The surface this nanobody covers spans several strands of its target, an adenylyltransferase/cytidyltransferase family protein from Escherichia coli, together with the helices and loops beside them. It mixes aromatic and aliphatic side chains with charged groups and exposed backbone. The structures below are computed, and every effect on binding is a prediction drawn from them rather than a measurement.

The target sequence, which may be one domain of the protein, is: MKRFVTGLVVGKFAPLHCGHERLINTALAQCEELFIISYSVPEMPDCEPEKRLTWLQVRFPRATVLVLTPELIARYNFPAIPHNDADADIHRHYVATLCLQ

The starting nanobody is: QVQLQESGGGLVQPGGSLRLSCAASGRISSKYLFSWFRQAPGKEREFVAVANRSGVFRFYADSVQGRFTVSRDDAKNTVYLQMNSLKPEDTAVYYCAILDTSRLRGYIEYWGQGTQVTVSA

The predicted pose of the binder on its target:
Amino acid sequence: MKRFVTGLVVGKFAPLHCGHERLINTALAQCEELFIISYSVPEMPDCEPEKRLTWLQVRFPRATVLVLTPELIARYNFPAIPHNDADADIHRHYVATLCLQ
Amino acid sequence: QVQLQESGGGLVQPGGSLRLSCAASGRISSKYLFSWFRQAPGKEREFVAVANRSGVFRFYADSVQGRFTVSRDDAKNTVYLQMNSLKPEDTAVYYCAILDTSRLRGYIEYWGQGTQVTVSA
């Protein structure tokens, strides 16, 4: 594990799947610190922000988790979340924007 | 119980620079986001900048992007706001705040007392 690597993982995690867990566990193994951002527009049934926060915190207690809600977006001027239906390039651009700040 | 104390405010000419500090006392969690807000006379408090503890995540309001830089000294439990190319419209009371990201229900924010920044010829 490299002590100097800080990591950022961004995704919907609505819901949290085994594939997500493998990705995040790989990141935790490579990073001293990991920050996870979860976003979803629209919010999905049974994947409310409180549930997503709980799932990620319970499964990855070493990570810092931020769930983006409309309230946080407005309050902190975070970039507008692309709709879940947006194509992958738009989502990749959004993620890059969050990472480059 | 986290207490925040801002410092470094003052009077500066347009185009000048200031560095604000925010010292946090109490236990500092890796789950905290550290932020700066400001309130000009007659206006509502507005977001300026935010960073997480490690600095991996940083974000700025459009009005200050490229001019202000947020940074942290984790050993000192202090967050800084470097303000360059100051304009009269940056005149405000600047507040340090902490968002506890571990909770969504009734988001918990801790606030400092504020420090005055005045940009005037």

Residues are numbered sequentially along each chain, without an antibody numbering scheme. At the outset, the binder's CDR1 hydrogen-bonds to the target around Pro61 to Thr64. CDR2 lays Phe57 against target Phe35, Ile37 and Phe78, while framework residues Phe37 and Phe47 meet target Tyr76. CDR3 reaches the helix carrying target Glu50 and Leu53. Each mutant is compared with the baseline, the best design up to that point.

Grafting F59L/L104F/E109D onto the starting design greatly loosens its predicted grip. In the baseline, CDR2's Phe59 lies against target Asn77, Phe78, Pro79 and Gln101, and CDR3's Leu104 against target Pro49, Glu50, Leu53 and Val67. Binder Glu109 has no lasting contact. The mutant cannot be placed reliably. Losing one ring or crowding in another could be responsible, but the replacements cannot be judged separately.

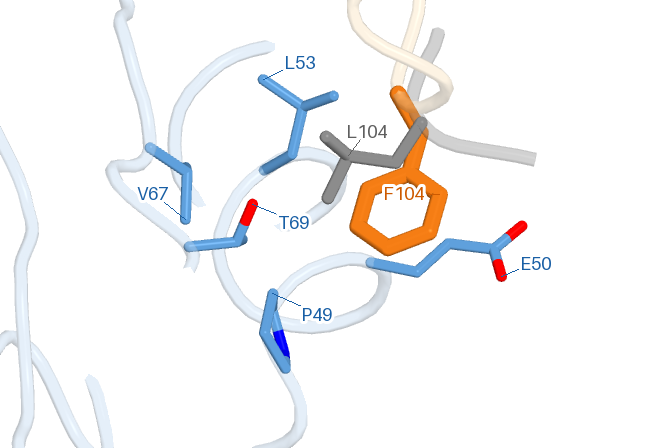
L104F near target Pro49, Glu50, Leu53 and Val67, with the old side chain gray, the new one orange and target residues blue. Each close-up shows one of several predicted models, with close polar atoms joined by dashes; the description keeps to bonds found in a majority of the models.

If we introduce V56F/L104V/I108D, the model shows tighter binding. In CDR2, Val56 meets only target Thr6, whereas Phe56 also reaches Leu8 and Cys99. Binder Arg58 gains a backbone hydrogen bond with target Leu98. In CDR3, the shorter Val104 just grazes the target, and neither residue at 108 holds a contact. Broader nonpolar coverage by the new ring is a plausible cause, though it is not isolated. All three replacements enter the baseline.

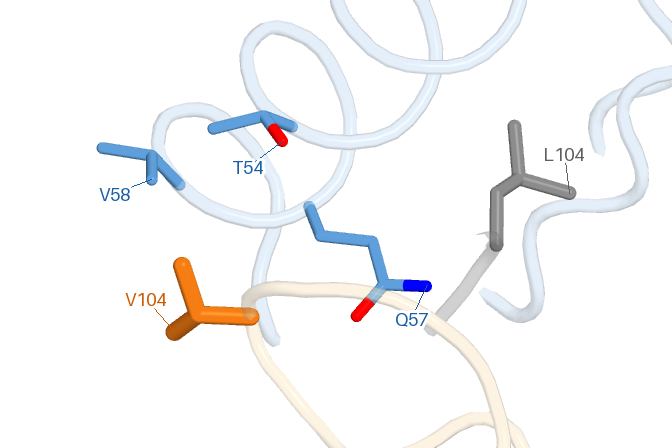
L104V near target Thr54, Gln57 and Val58, with the old binder laid onto the new pose.

On this prediction, R58K would make binding essentially no different. Arginine and lysine at this CDR2 position form the same hydrogen bond with target Leu98. That bond joins backbone to backbone, which probably explains why exchanging one long, positive side chain for another matters little. The baseline keeps Arg58.

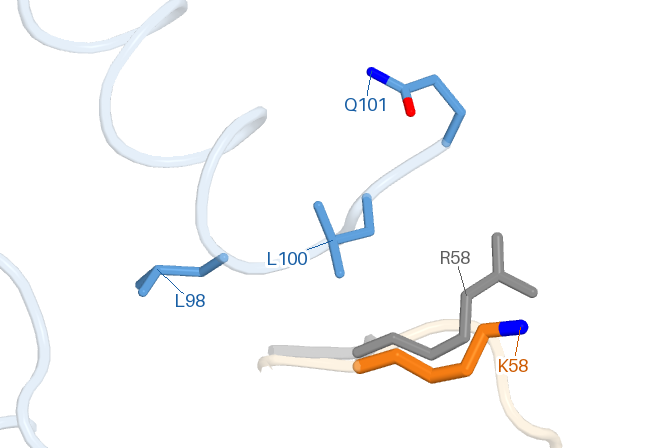
R58K beside target Leu98, Leu100 and Gln101.

As far as binding goes, K31N/S35T/G106K is predicted to be detrimental. In CDR1, Asn31 preserves the hydrogen bonds from Lys31 to the backbone of target Pro61 and Ala63, and Thr35 meets target Tyr76 more fully than serine does. CDR3's Lys106, like glycine, only brushes target Leu53 and Gln57. New hydrogen bonds appear elsewhere, but framework Phe37 loses target Tyr76 and framework Phe47 loses target Asn77. These mixed changes give no clear explanation, and the mutant is set aside.

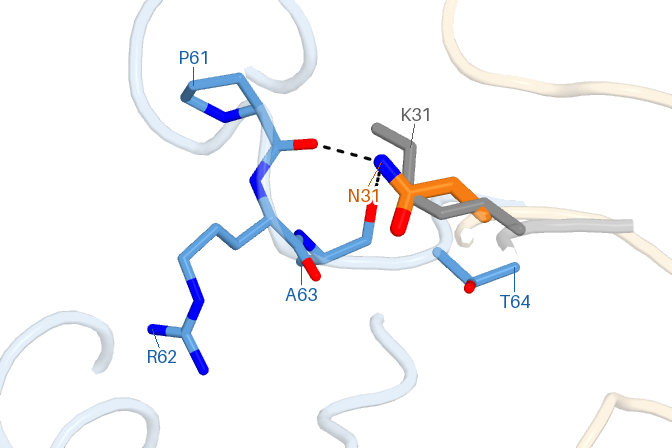
K31N beside target Pro61, Arg62, Ala63 and Thr64.

Placing F56H in the baseline sharply weakens its modelled hold on the target. Phe56 covers target Thr6, Leu8 and Cys99, but with histidine no dependable pose emerges. Since the smaller valine supports a complex in the starting design, polarity is a likelier problem than size: histidine's ring nitrogens need partners that a largely nonpolar patch supplies poorly. Phe56 stays.

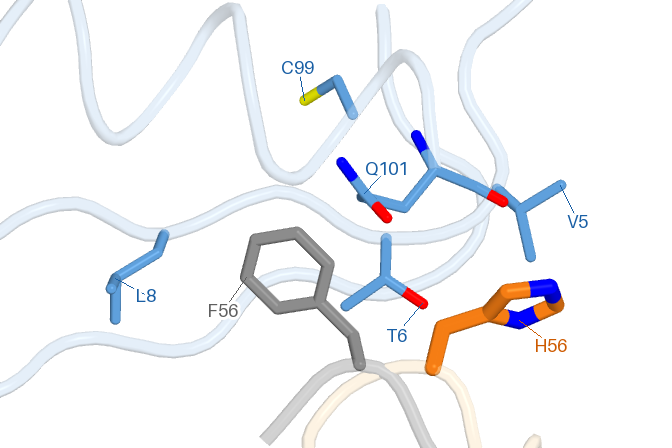
F56H near target Thr6, Leu8 and Cys99.

If we introduce N52S, we can expect steady binding. CDR2's Asn52 lightly touches target Glu33 and Phe35, and serine settles against Phe35. Either small polar residue appears to suit this spot, so the baseline is unchanged.

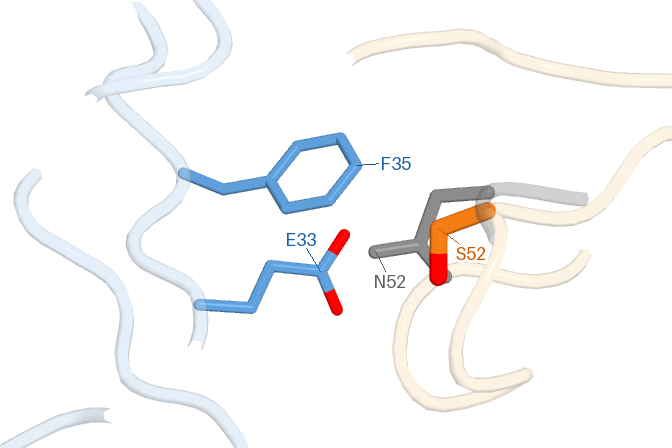
N52S beside target Glu33 and Phe35.

By the same calculation, R53Y would leave binding about as strong as before. Neither arginine nor tyrosine at this CDR2 position engages the target consistently, and a few contacts elsewhere are traded for others. An aromatic ring presumably earns nothing without a surface to cover. Arg53 is retained.

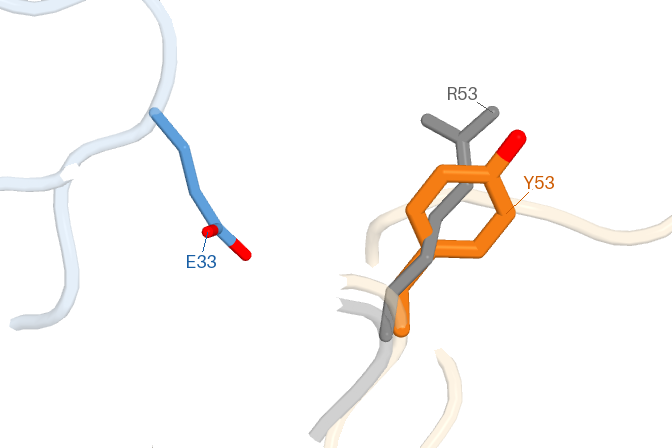
R53Y near target Glu33.

For binding the target, L99G is computed to be beneficial. CDR3's Leu99 only skims target Tyr76, and glycine makes no lasting contact. Elsewhere, binder Phe56 gains target Phe35 and binder Val104 settles onto target Glu50 and Leu53, although some CDR1 contacts and the backbone bond from binder Arg58 to target Leu98 disappear. The benefit seems indirect: removing the side chain may give CDR3 room or flexibility to seat differently. Gly99 joins the baseline.

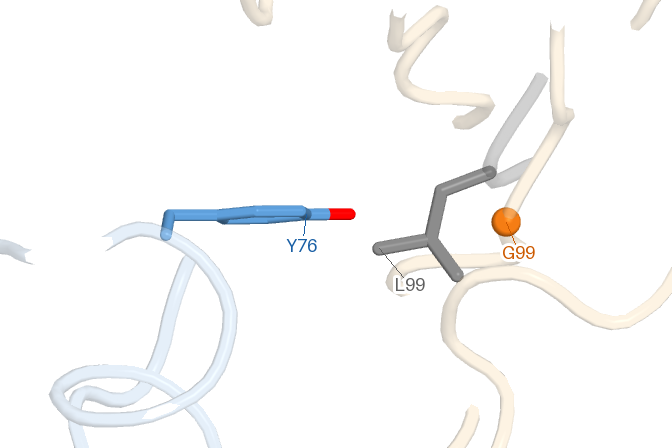
L99G near target Tyr76.

Grafting F57D onto this baseline severely loosens its predicted grip. CDR2's Phe57 sits among target Phe35, Leu66, Phe78 and Leu98, and the aspartate mutant has no trustworthy pose. The replacement removes a ring from a hydrophobic cluster and offers a charge that is costly to strip of water, either of which could explain the loss. Phe57 stays.

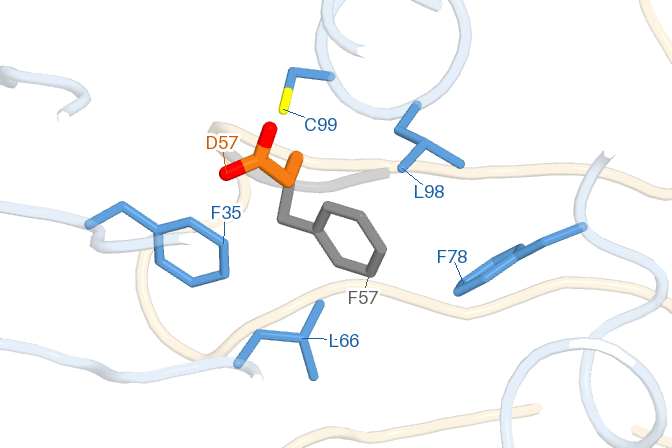
F57D among target Phe35, Leu66, Phe78 and Leu98, with the mutant laid onto the earlier pose.

With F56H/R58K/F59G, what the model shows is much looser binding. In CDR2, His56 hydrogen-bonds to target Thr6 and Glu33 and touches Val5, but gives up phenylalanine's packing on Leu8, Phe35 and Cys99. Lys58 loses the bond that arginine now makes to the backbone of target Gln101. Gly59 abandons target Asn77, Phe78, Pro79 and Leu98. The new polar contacts apparently cannot repay the lost packing. F56H is already damaging alone, so the share due to F59G is unknown, and the baseline stands.

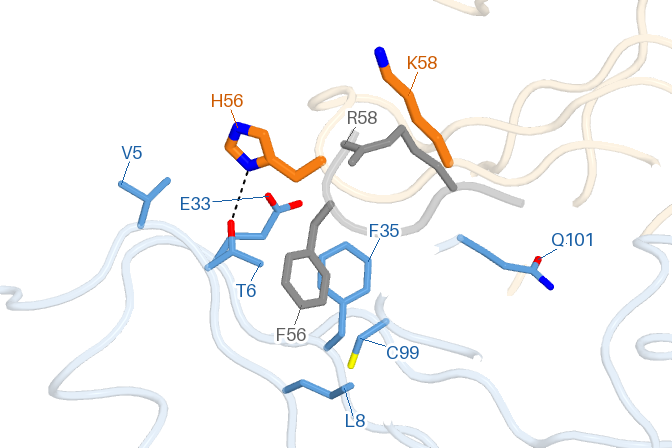
F56H and R58K near target Thr6, Leu8, Glu33, Phe35 and Gln101.

On this prediction, D108P would make binding weaker. In the current baseline, CDR3's Asp108 forms a salt bridge with target Arg75 and both hydrogen-bonds to and rests on target Tyr76. Proline keeps only the packing. Nearby, binder Tyr107 trades target Leu66 for Glu71, and binder Val104 leaves target Leu53. These shifts suggest that proline's rigid backbone reshapes the loop, which may matter more than the lost charge. Asp108 is kept.

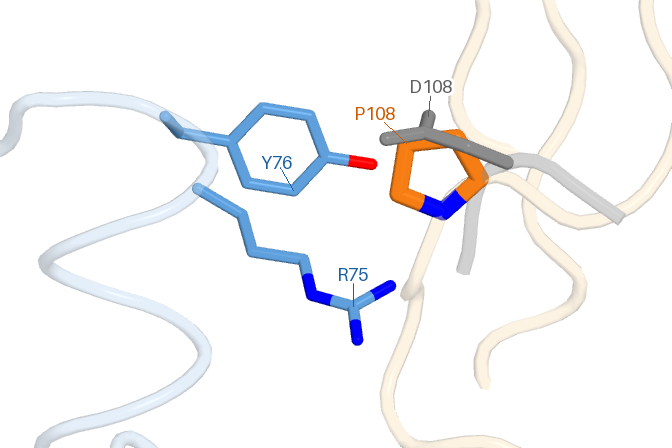
D108P beside target Arg75 and Tyr76.

As far as binding goes, F56Y is expected to be neutral. Tyrosine in this CDR2 position still covers target Thr6, Leu8 and Phe35, though no longer Cys99. Unlike histidine, it preserves the benzene ring and carries its polar group at the tip, which may be why it is tolerated. The baseline keeps Phe56.

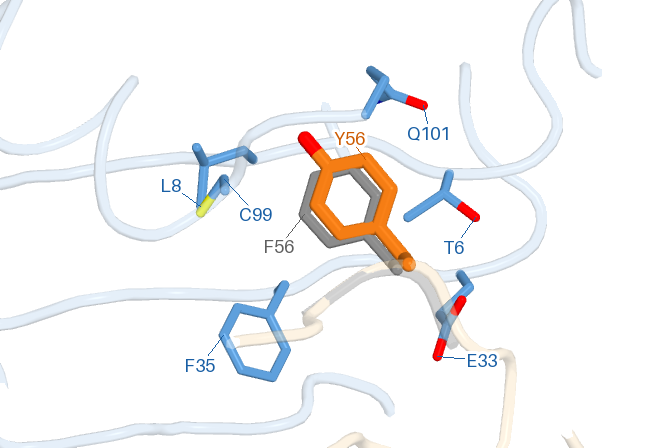
F56Y near target Thr6, Leu8, Phe35 and Cys99.

Adding D108N to the baseline leaves its modelled grip about the same. Asparagine loses the aspartate's salt bridge with target Arg75 and its contacts with Tyr76, while binder Leu33 moves against that tyrosine. The salt bridge therefore seems dispensable, perhaps because exposed charges are nearly as well satisfied by water. This also points to backbone shape as the trouble with proline. Asp108 remains.

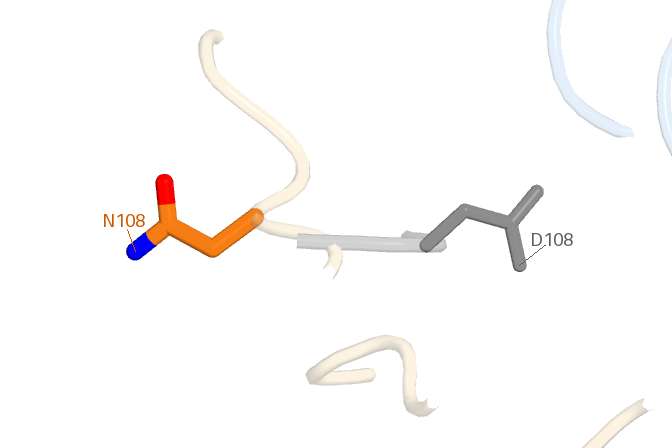
D108N, with the old binder laid onto the new pose and no target residue close enough to draw.

If we introduce R103S, predicted binding holds steady. CDR3's Arg103 just reaches target Leu53, and serine has similarly glancing contacts with Leu53 and Gln57. Neither length nor charge appears important at this edge of the interface, and the baseline is unchanged.

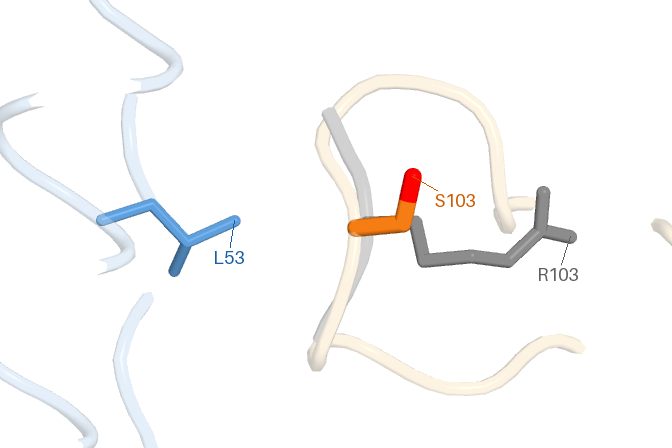
R103S near target Leu53.

According to the model, S30G/L33K/F59I would make binding far weaker. In the baseline's CDR1, Ser30 grazes target Thr64 and Leu33 grazes target Leu66 and Tyr76, while CDR2's Phe59 lies broadly across target Asn77 to Pro79, Leu98 and Gln101. The mutant yields no reliable complex. Branched isoleucine may be a poor substitute for a flat ring, but lysine also brings a charge near hydrophobic residues, so the cause is unresolved. None of the replacements is kept.

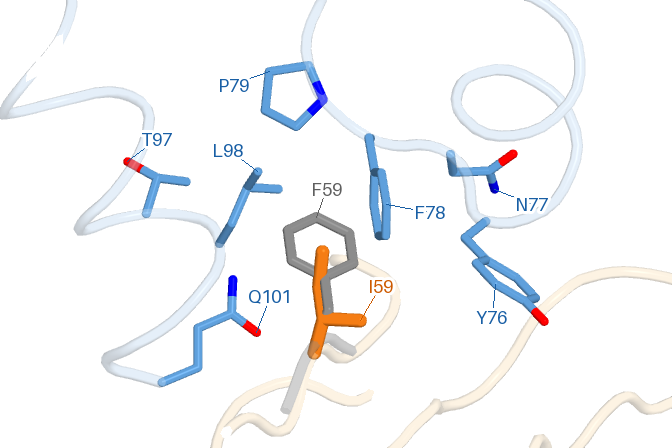
F59I near target Asn77, Phe78, Pro79 and Leu98, with the mutant laid onto the earlier pose.

For binding the target, L33D/S102P/R105H is predicted to be strongly detrimental. The original residues make little contact: CDR1's Leu33 skims target Leu66 and Tyr76, CDR3's Ser102 skims target Leu53 and Gln57, and its Arg105 has no regular partner. Yet the mutant cannot be positioned with confidence. Lost contacts hardly explain this, though a charge beside nonpolar surface or a proline within CDR3 might. The baseline stands.

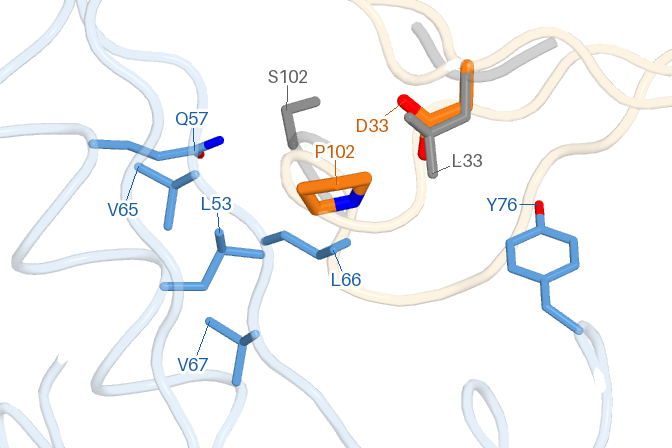
S102P and L33D near target Leu53, Gln57, Leu66 and Tyr76, with the mutant laid onto the earlier pose.

Grafting Y107G onto the baseline loosens its computed grip. CDR3's Tyr107 lies against target Leu66, Leu72, Arg75 and Tyr76, whereas glycine retains only a slight touch on Arg75. Here, unlike at binder position 99, glycine removes a well-engaged side chain, and the uncovered surface probably accounts for the loss. Tyr107 stays.

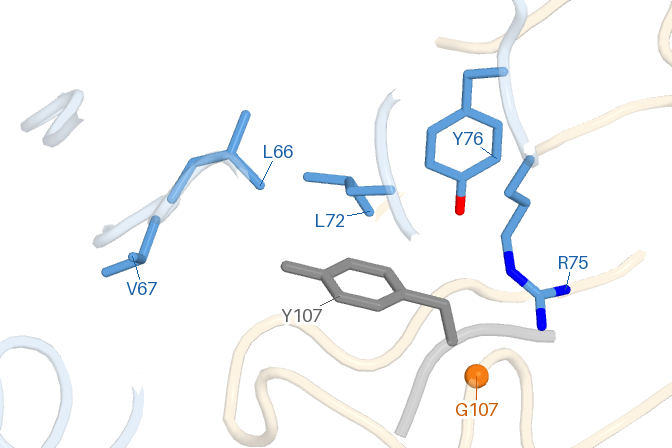
Y107G near target Leu66, Leu72, Arg75 and Tyr76.

If we introduce F56W, we can expect tighter binding. Tryptophan keeps this CDR2 position on target Thr6, Leu8 and Phe35. It gives up target Cys99, which neighboring binder Phe57 takes over, and binder Lys31 gains a hydrogen bond to target Gln57. Since tryptophan itself adds no partner, the gain may come from its broader ring covering the same patch more fully, or from those adjustments elsewhere. Trp56 enters the baseline.

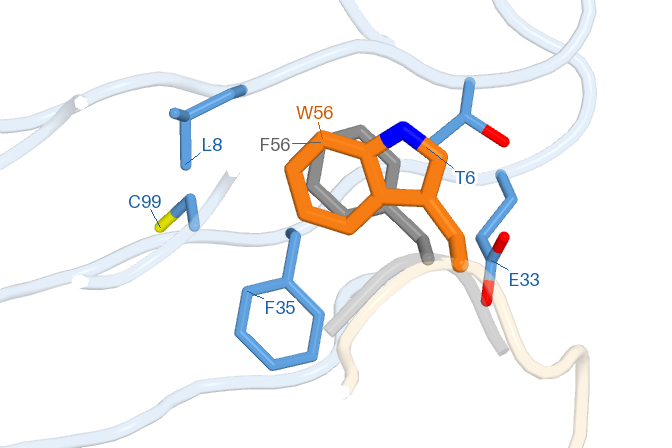
F56W near target Thr6, Leu8, Phe35 and Cys99.

The best design overall thus carries V56W/L99G/L104V/I108D. It is predicted to bind far better than the starting nanobody, and its interface is modelled with confidence.

Its sequence is: QVQLQESGGGLVQPGGSLRLSCAASGRISSKYLFSWFRQAPGKEREFVAVANRSGWFRFYADSVQGRFTVSRDDAKNTVYLQMNSLKPEDTAVYYCAIGDTSRVRGYDEYWGQGTQVTVSA

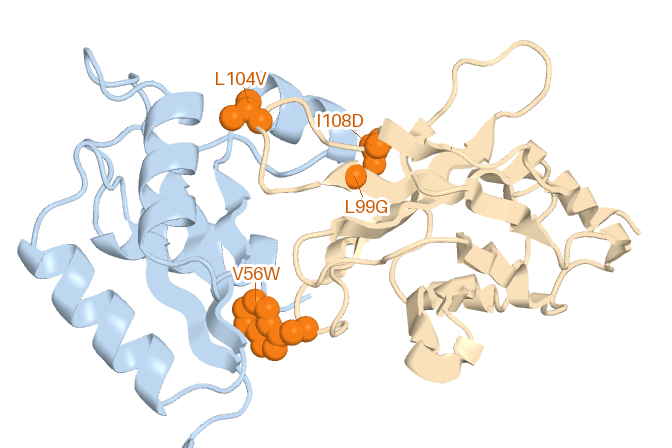
The final complex, with the target pale blue, the binder pale orange and side chains that differ from the start shown as orange spheres.

The predictions favor a binder that covers this target's nonpolar surface with aromatic rings. Binder position 56 does best with tryptophan over target Thr6, Leu8 and Phe35, with phenylalanine and tyrosine behind it. Binder Phe57 suits the cluster of target Phe35, Leu66, Phe78 and Leu98, and binder Tyr107 suits target Leu66, Leu72, Arg75 and Tyr76. Binder Phe59, over target Phe78 and Pro79, also looks worth keeping, although it is only ever replaced alongside other residues. Framework Phe37 and Phe47 complete the packing on target Tyr76, while binder Lys31, Asn52 and Ser54 supply hydrogen bonds.

Glycine is favored over leucine at binder position 99. Positions 52, 53, 58 and 103 tolerate the replacements tried, and 108 accepts asparagine in place of aspartate. The predictions argue against histidine at 56, aspartate at 57, glycine at 107 and proline at 108, and less certainly against a charge at binder position 33. On this surface, they favor preserving aromatic packing over exchanging it for polar contacts.